The target is a DUF3284 domain-containing protein from Amylolactobacillus, or possibly one domain of it.

Target sequence: MRAKVVANVPAKYFFNKITESVIEDIKQQTGTVLSRSQLKDFSFDKKFANGQYGKLEVTDFKDDELYAYEMHSGKNAHKVSYRIKPLGEKKSELSYVEHVSGSSATVDLNNKLTGFILGWVRRKRLKQMGKKIEEFYQQTLANTESN

Its site is a helical stretch where the hydrophobic Leu109, Leu113, Phe116, Ile117 and Trp120 lie between polar Asn110 and Thr114 toward one end and basic Arg123, Lys124, Lys127 and Lys131 at the other. The binder is a three-helix minibinder of 94 residues, so numbers above 100 always denote the target.

Starting binder: SYEELIRLARETDRIARRMLREGRNPSVAEALRSASEDLIREFFREFERLLEEDEESDDSSEEADAEQDRKEAEVFEKYRRKFRRLLRELRRYQ

Backbone model:
């Protein structure tokens, strides 16, 4: 599954908000407060919003550019990446990529239906996240201007 | 509502498979299972077309987003009702 989200925020700001969310999630799941430099190769047990349980390992982290992880659940691995690309000084694009490995191909239409709908939910949540980040950025600008 | 569609489709399939294993009304169970698969295929065609039209649109306004959300919800509700009717029919022969 692939999705792109354009947001009217600088790439650094967009990536920082994603990173803050990741660090907060790790804190909530494990009680551990990490710095950015400690993210790569960190692993923990996580319950995802879709109800899945898995072991998450951060596989790549590059400031202002890339956050990637792998989740292992049963015999399947989910590889996920968030890549940020600047489109201008105050405009950026998130490229989200998800790949499932170790899954067998299926002709079961109920499983295909479930996978399709859950992919659509993830796209909706990514768009919502982009809009919230834009709103938060505008608040930051308003506060700075009131100095 | 999307969760309800997933649940109804899976429940329909579960009941039909059980009827076939038990030999209860096997011709009816097979016909209704086939109808369930046809509903899923119809859903894919309709929903994928909605998504393609949205991607081709250059309008990213809040009004366009709300209209797309409304169209998607209508398709989910349409197929939720169709699956509910199919599940009701299966339960008559269970």
């Amino acid at each position: 599954m692939r999705a792109k989200v354009v947001a009217n925020v600088p790439a650094k700001y967009f990536f920082n908000k994603i990173t803050e969310s990741v660090i907060e999630d790790i804190k909530q799941q494990t009680g551990t407060v990490l710095s950015r430099s400690q993210l790569k190769d960190f692993s923990f047990d996580k319950k995802f919003a879709n109800g899945q349980y898995g072991k998450l390992e951060v596989t790549d982290f590059k400031d202002d550019e890339l956050y990637a992880y792998e989740m292992h659940s049963g015999k399947n691995a989910h590889k996920v990446s968030y890549r940020i690309k600047p489109l201008g000084e105050k405009k950026s694009e998130l490229s989200y990529v998800e790949h499932v490995s170790g899954s067998s191909a299926t002709v079961d239409l109920n499983n295909k239906l479930t996978g399709f709908i859950l992919g659509w939910v993830r796209r909706k949540r990514l768009k919502q996240m982009g809009k919230k980040i834009e709103e938060f950025y505008q608040q930051t600008l308003a506060n700075t201007e009131s100095n | 509502s999307y969760e309800e569609l997933i649940r109804l489709a899976r429940e329909t399939d579960r009941i039909a498979r059980r009827m076939l294993r038990e030999g209860r009304n096997p011709s009816v169970a097979e016909a209704l299972r086939s109808a369930s698969e046809d509903l899923i295929r119809e859903f894919f065609r309709e929903f994928e077309r909605l998504l393609e039209e949205d991607e081709e649109s250059d309008d990213s306004s809040e009004e366009a987003d709300a209209e797309q959300d409304r169209k998607e919800a209508e398709v989910f509700e349409k197929y939720r009702r169709k699956f509910r009717r199919l599940l009701r029919e299966l339960r008559r022969y269970q």

Every structure and outcome here is computed, with no input from binding measurements. Each design adds substitutions to the current lead, initially the starting binder, and is compared with it.

## Design 1

R41Q + F44H + F76Y ranks worse than the starting binder. In helix 2, Gln41 gives up arginine's packing on Leu109, while His44 keeps phenylalanine's contacts with Lys112, Leu113 and Phe116. In helix 3, Tyr76 holds Trp120 but loses Ile117. More polar groups may suit this greasy surface poorly, though no substitution can be singled out.

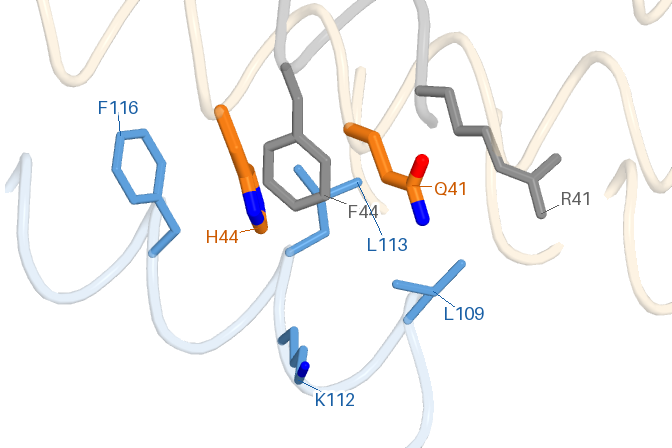
F44H and R41Q beside Leu109, Lys112, Leu113 and Phe116, with old side chains gray, new ones orange and target residues blue. Only one of the repeated predictions is pictured each time, with dashes for its possible hydrogen bonds; the description keeps to bonds found in a majority of the models.

## Design 2

A9L is predicted to be harmful. Ala9, in helix 1, only grazes Asn110 and Leu113. Leucine packs against Leu113, but neighboring Arg10 loses its hydrogen bonds to Asn110 and Thr114, suggesting that the extra bulk disturbs the helix's seating.

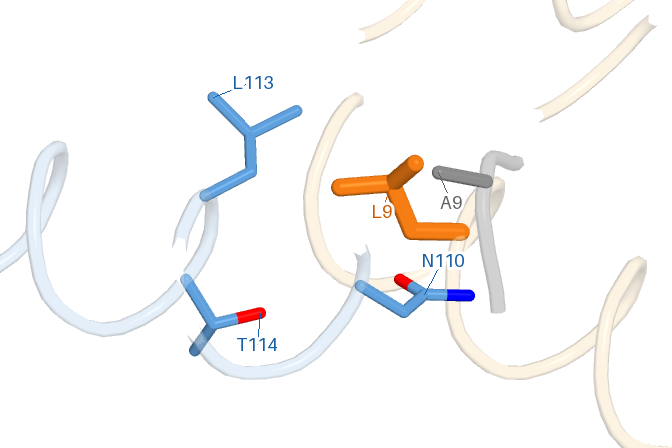
A9L with Asn110, Leu113 and Thr114.

## Design 3

F44M ranks better and becomes the current lead. Methionine keeps Leu113 and Phe116 but releases Lys112. Elsewhere, Arg10 gains packing on Asn110, and Glu55 forms a salt bridge with Arg123. A flexible, unbranched hydrophobic chain may let the binder settle more comfortably than a rigid ring does.

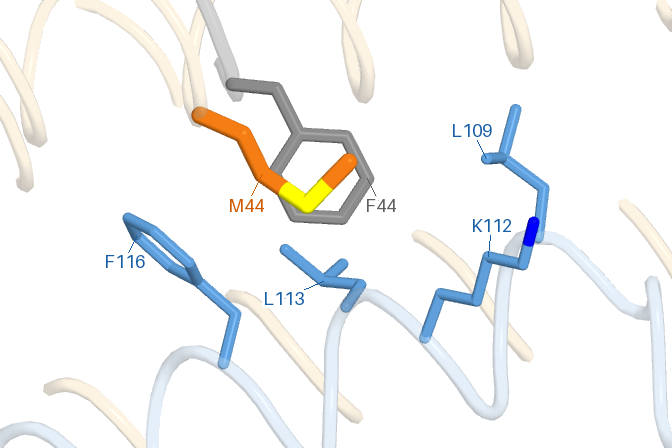
F44M with Leu109, Lys112, Leu113 and Phe116.

## Design 4

With A9H, the binder is less likely to bind, by the model. Histidine packs on Asn110 and Leu113, which alanine hardly reached, and both it and Asp13 hydrogen-bond to Asn110. However, Arg10 loses its hold on Asn110 and Asn111. As with leucine, the new contacts seem not to repay what is displaced.

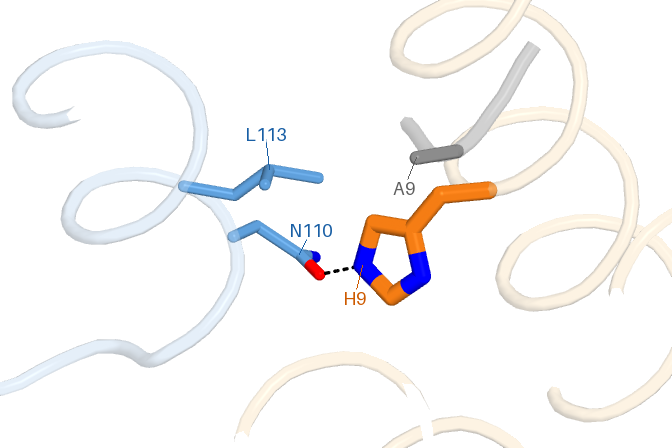
A9H with Asn110 and Leu113.

## Design 5

Y2F + I6A + A9V, all in helix 1, is predicted to be damaging. Phe2 keeps Ile117 and Trp120 but trades Val121 for Phe116. Ala6 largely abandons isoleucine's packing on Thr114 and Ile117. Val9 reaches Leu113, and Arg10 again lets go of Asn110. Lost bulk at position 6 and crowding at position 9 are both plausible causes.

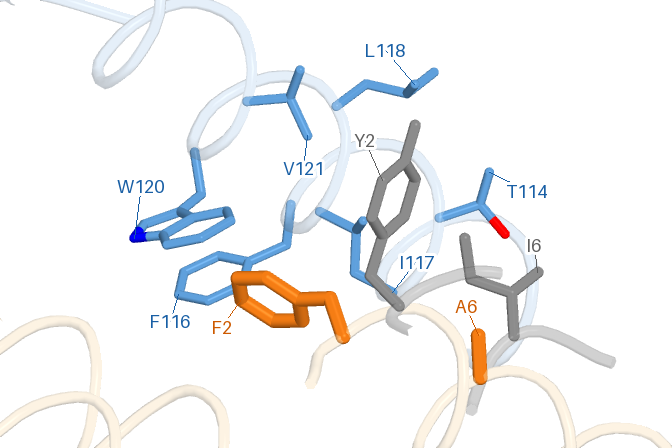
Y2F and I6A with Thr114, Phe116, Ile117, Trp120 and Val121.

## Design 6

F43Q + M44I + L51D ranks far worse. Phe43 spanned Leu113, Phe116 and Ile117, whereas glutamine reaches only Leu113. Branched Ile44 adds Lys112 to methionine's contacts. Asp51 exchanges leucine's packing on Trp120 for a salt bridge with Arg123, and Glu55 loses its own bridge there. Putting polar groups against the hydrophobic face is probably costly, although these substitutions are not separated.

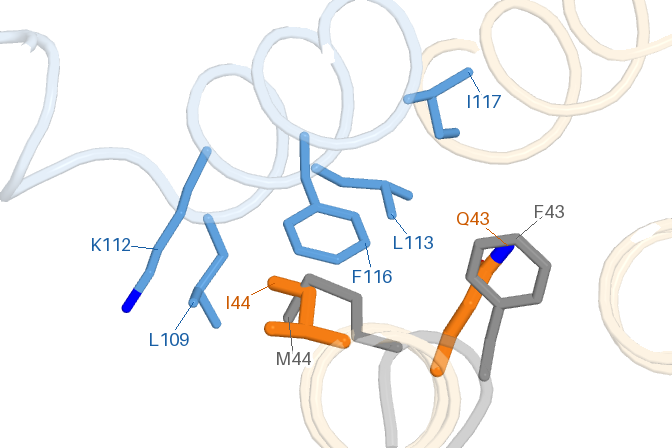
M44I and F43Q with Leu109, Lys112, Leu113, Phe116 and Ile117.

## Design 7

The model finds I40Y harmful. Tyrosine touches Leu109, Asn110 and Leu113 just as isoleucine does in helix 2, but Arg10 loses hydrogen bonds to Asn110 and Asn111, and Arg41 leaves Leu109. The ring may fit this spot less neatly than isoleucine.

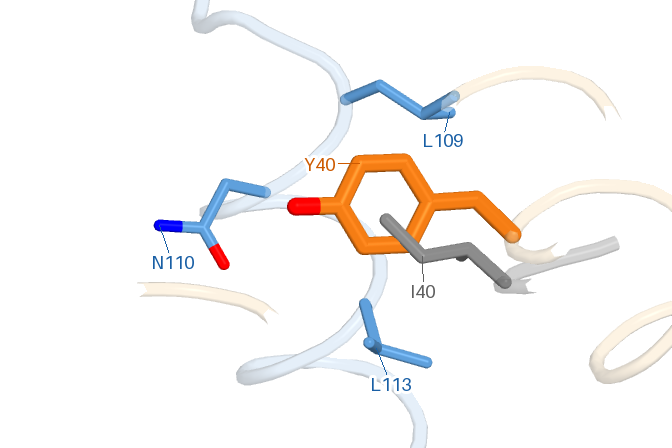
I40Y with Leu109, Asn110 and Leu113.

## Design 8

F43I + F47L + E72Y ranks about level with the current lead and is not kept. Ile43 retains only Leu113, and Leu47 keeps Phe116 but loses Trp120. Tyr72, in helix 3, packs on Trp120 without glutamate's hydrogen bond to it or salt bridge to Lys124. New contacts may compensate, including Leu51 with Arg123 and Asp65 with Lys127.

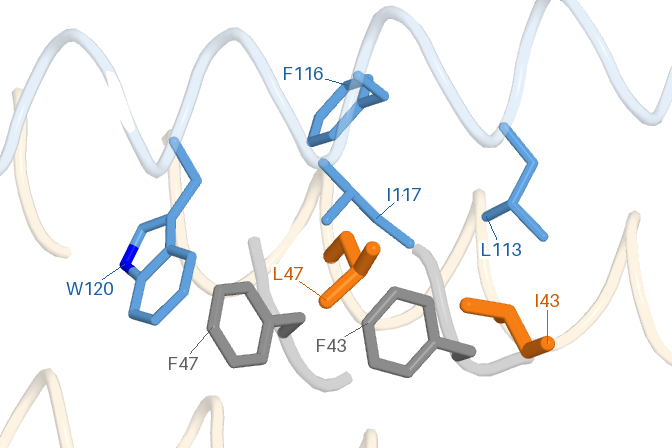
F43I and F47L with Leu113, Phe116, Ile117 and Trp120.

## Design 9

I40L + M44L + F47L makes binding less likely, by the model. Leu44 and Leu47 keep their predecessors' partners, but Leu40 loses Asn110, as does Arg10's backbone hydrogen bond. Since all these side chains remain hydrophobic, shape appears to matter as well as chemistry.

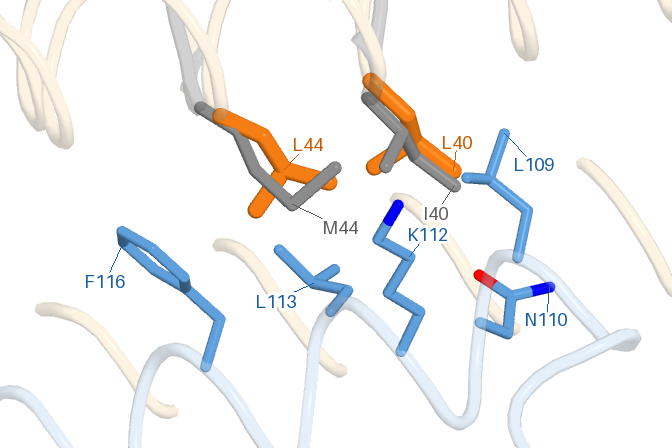
M44L and I40L with Leu109, Asn110, Lys112, Leu113 and Phe116.

## Design 10

Y2K + E72Q + F76W ranks worse. Lys2 keeps Trp120 but loses tyrosine's packing on Ile117 and Val121, and it brings positive charge toward an already basic site. Gln72 packs on Trp120 without glutamate's polar bonds, while Trp76 preserves the contacts with Ile117 and Trp120. Position 2 is a reasonable but unproven suspect.

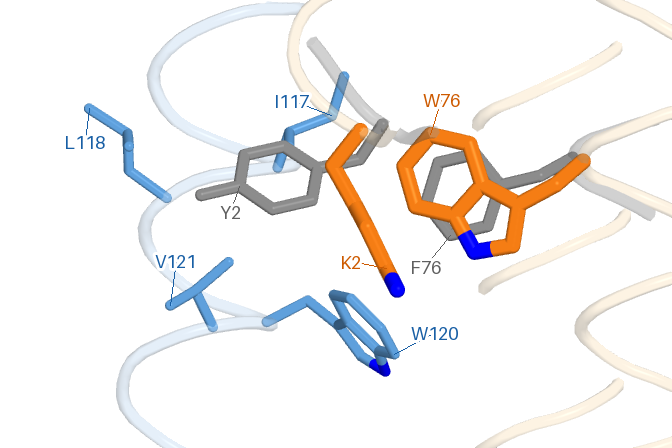
Y2K and F76W with Ile117, Leu118, Trp120 and Val121.

## Design 11

R41L + E48R + D69E is predicted to be harmless but no improvement, so the current lead stays. Leu41 still packs on Leu109, and Arg48 on Phe116 despite the charge reversal. Glu69 drops aspartate's salt bridge with Lys124. The packing at positions 41 and 48 probably relies on side-chain carbons more than on charge.

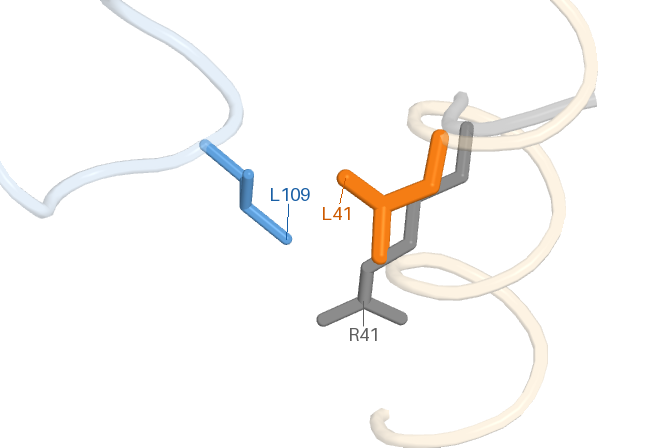
R41L with Leu109.

## Design 12

E72S is predicted to be tolerated, leaving the ranking about unchanged, and is not adopted. Serine still touches Trp120 but forms neither the hydrogen bond to it nor the salt bridge to Lys124. Those bonds appear dispensable, perhaps because exposed polar groups interact nearly as well with water.

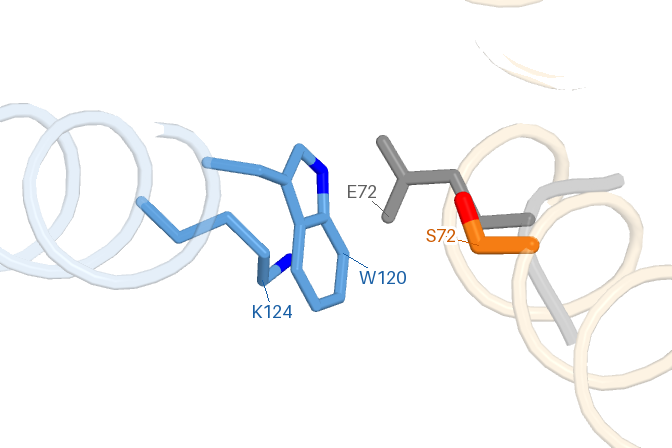
E72S with Trp120 and Lys124.

## Design 13

S60H is predicted to be advantageous and gives a new lead. Ser60, in the loop after helix 2, merely brushes Lys131. Histidine instead packs on the target's Val6, in a strand, and the binder's Glu55 gains a hydrogen bond to the backbone of the target's Lys4. The benefit probably comes from extending the interface onto this strand.

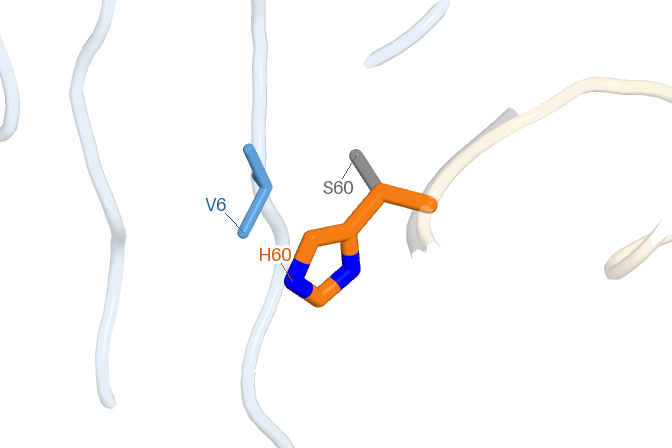
S60H with the target's Val6, the old binder superimposed on the new pose.

## Design 14

F43I + F47L + L51V ranks much like the current lead, which is retained. Ile43 scarcely reaches even Leu113, Leu47 loses Trp120, and Val51 packs on Arg123 where leucine met Trp120. Asp65 gains a bridge to Lys127, but the contacts do not fully explain why so much lost packing is tolerated.

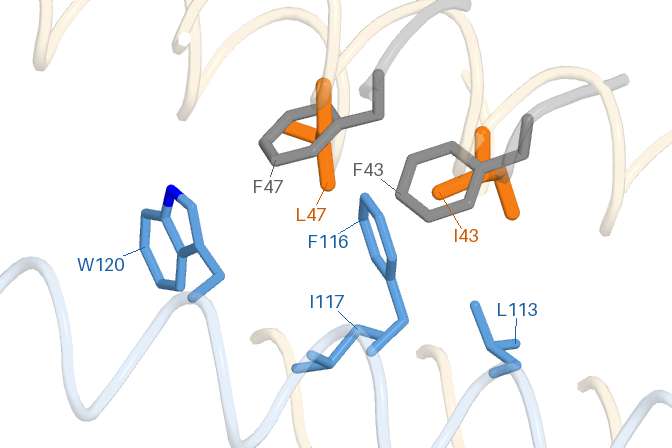
F43I and F47L with Leu113, Phe116, Ile117 and Trp120.

## Design 15

F47M + E55D + D65E is predicted to be helpful, and all three are carried forward. Each keeps its partners: Met47 packs on Phe116 and Trp120, Asp55 links the target's Ala3 and Lys4 with Arg123, and Glu65 pairs with Lys131. The binder's Leu5 gains Ile117, and Leu51 makes a backbone hydrogen bond with Arg123. Altered length and flexibility may refine the fit, but the credit belongs to the set.

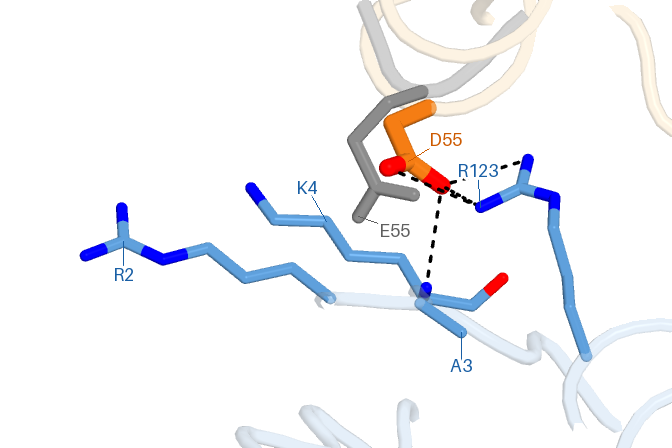
E55D with the target's Arg2, Ala3, Lys4 and Arg123.

## Design 16

E72F ranks worse. Phenylalanine packs on Trp120 in place of glutamate's bonds to Trp120 and Lys124, while Tyr2 and Leu51 both lose Trp120. Serine gave up the same bonds harmlessly, so the ring may be disturbing its neighbors. Tyrosine was tolerated here alongside a smaller residue 47, however, so bulk alone is not the explanation.

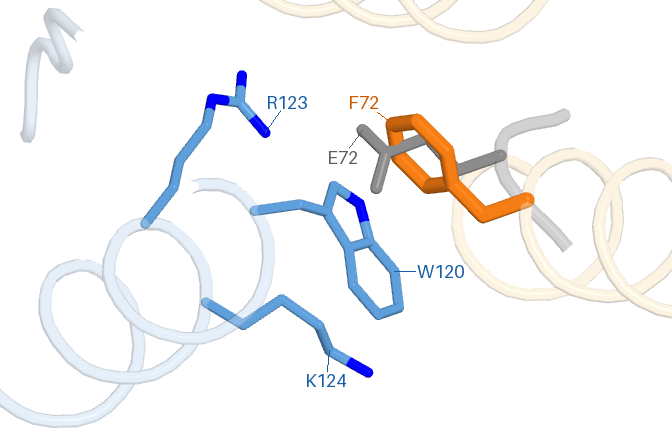
E72F with Trp120, Arg123 and Lys124.

## The resulting binder

The best overall is design 15, which carries F44M + F47M + E55D + S60H + D65E. It ranks far better than the starting binder, and its interface is predicted with confidence.

Final sequence: SYEELIRLARETDRIARRMLREGRNPSVAEALRSASEDLIREFMREMERLLEEDDESDDHSEEAEAEQDRKEAEVFEKYRRKFRRLLRELRRYQ

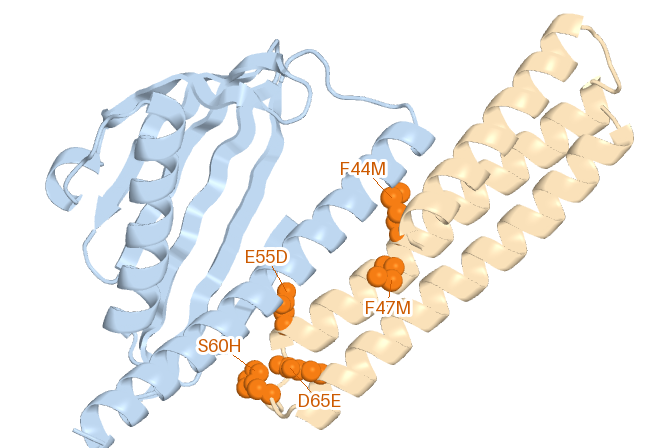
The whole final complex, with the target pale blue, the binder pale orange and side chains that differ from the start as orange spheres.

## What this target wants

The predictions favor hydrophobic cover over the target's helical face. On the binder, Ile40 meets Leu109 and Leu113, while Tyr2, Ile6 and Phe76 gather around Ile117. Against Phe116, methionine is favored at position 44 and belongs to an improved set at 47. Positions 43, 47 and 51 accept smaller hydrophobic residues in combination. Near Asn110, a small Ala9 leaves room for Arg10's hydrogen bonds.

Toward the basic end, the best model places acidic residues at 54, 55 and 65, facing Arg123, Lys127 and Lys131, with His60 reaching the target's Val6. The salt bridges from positions 69 and 72 to Lys124 appear optional.

The predictions disfavor larger residues at position 9, tyrosine at 40, phenylalanine at 72, and combinations that put polar or charged groups in place of the hydrophobic packing at 2, 43, 44 or 51.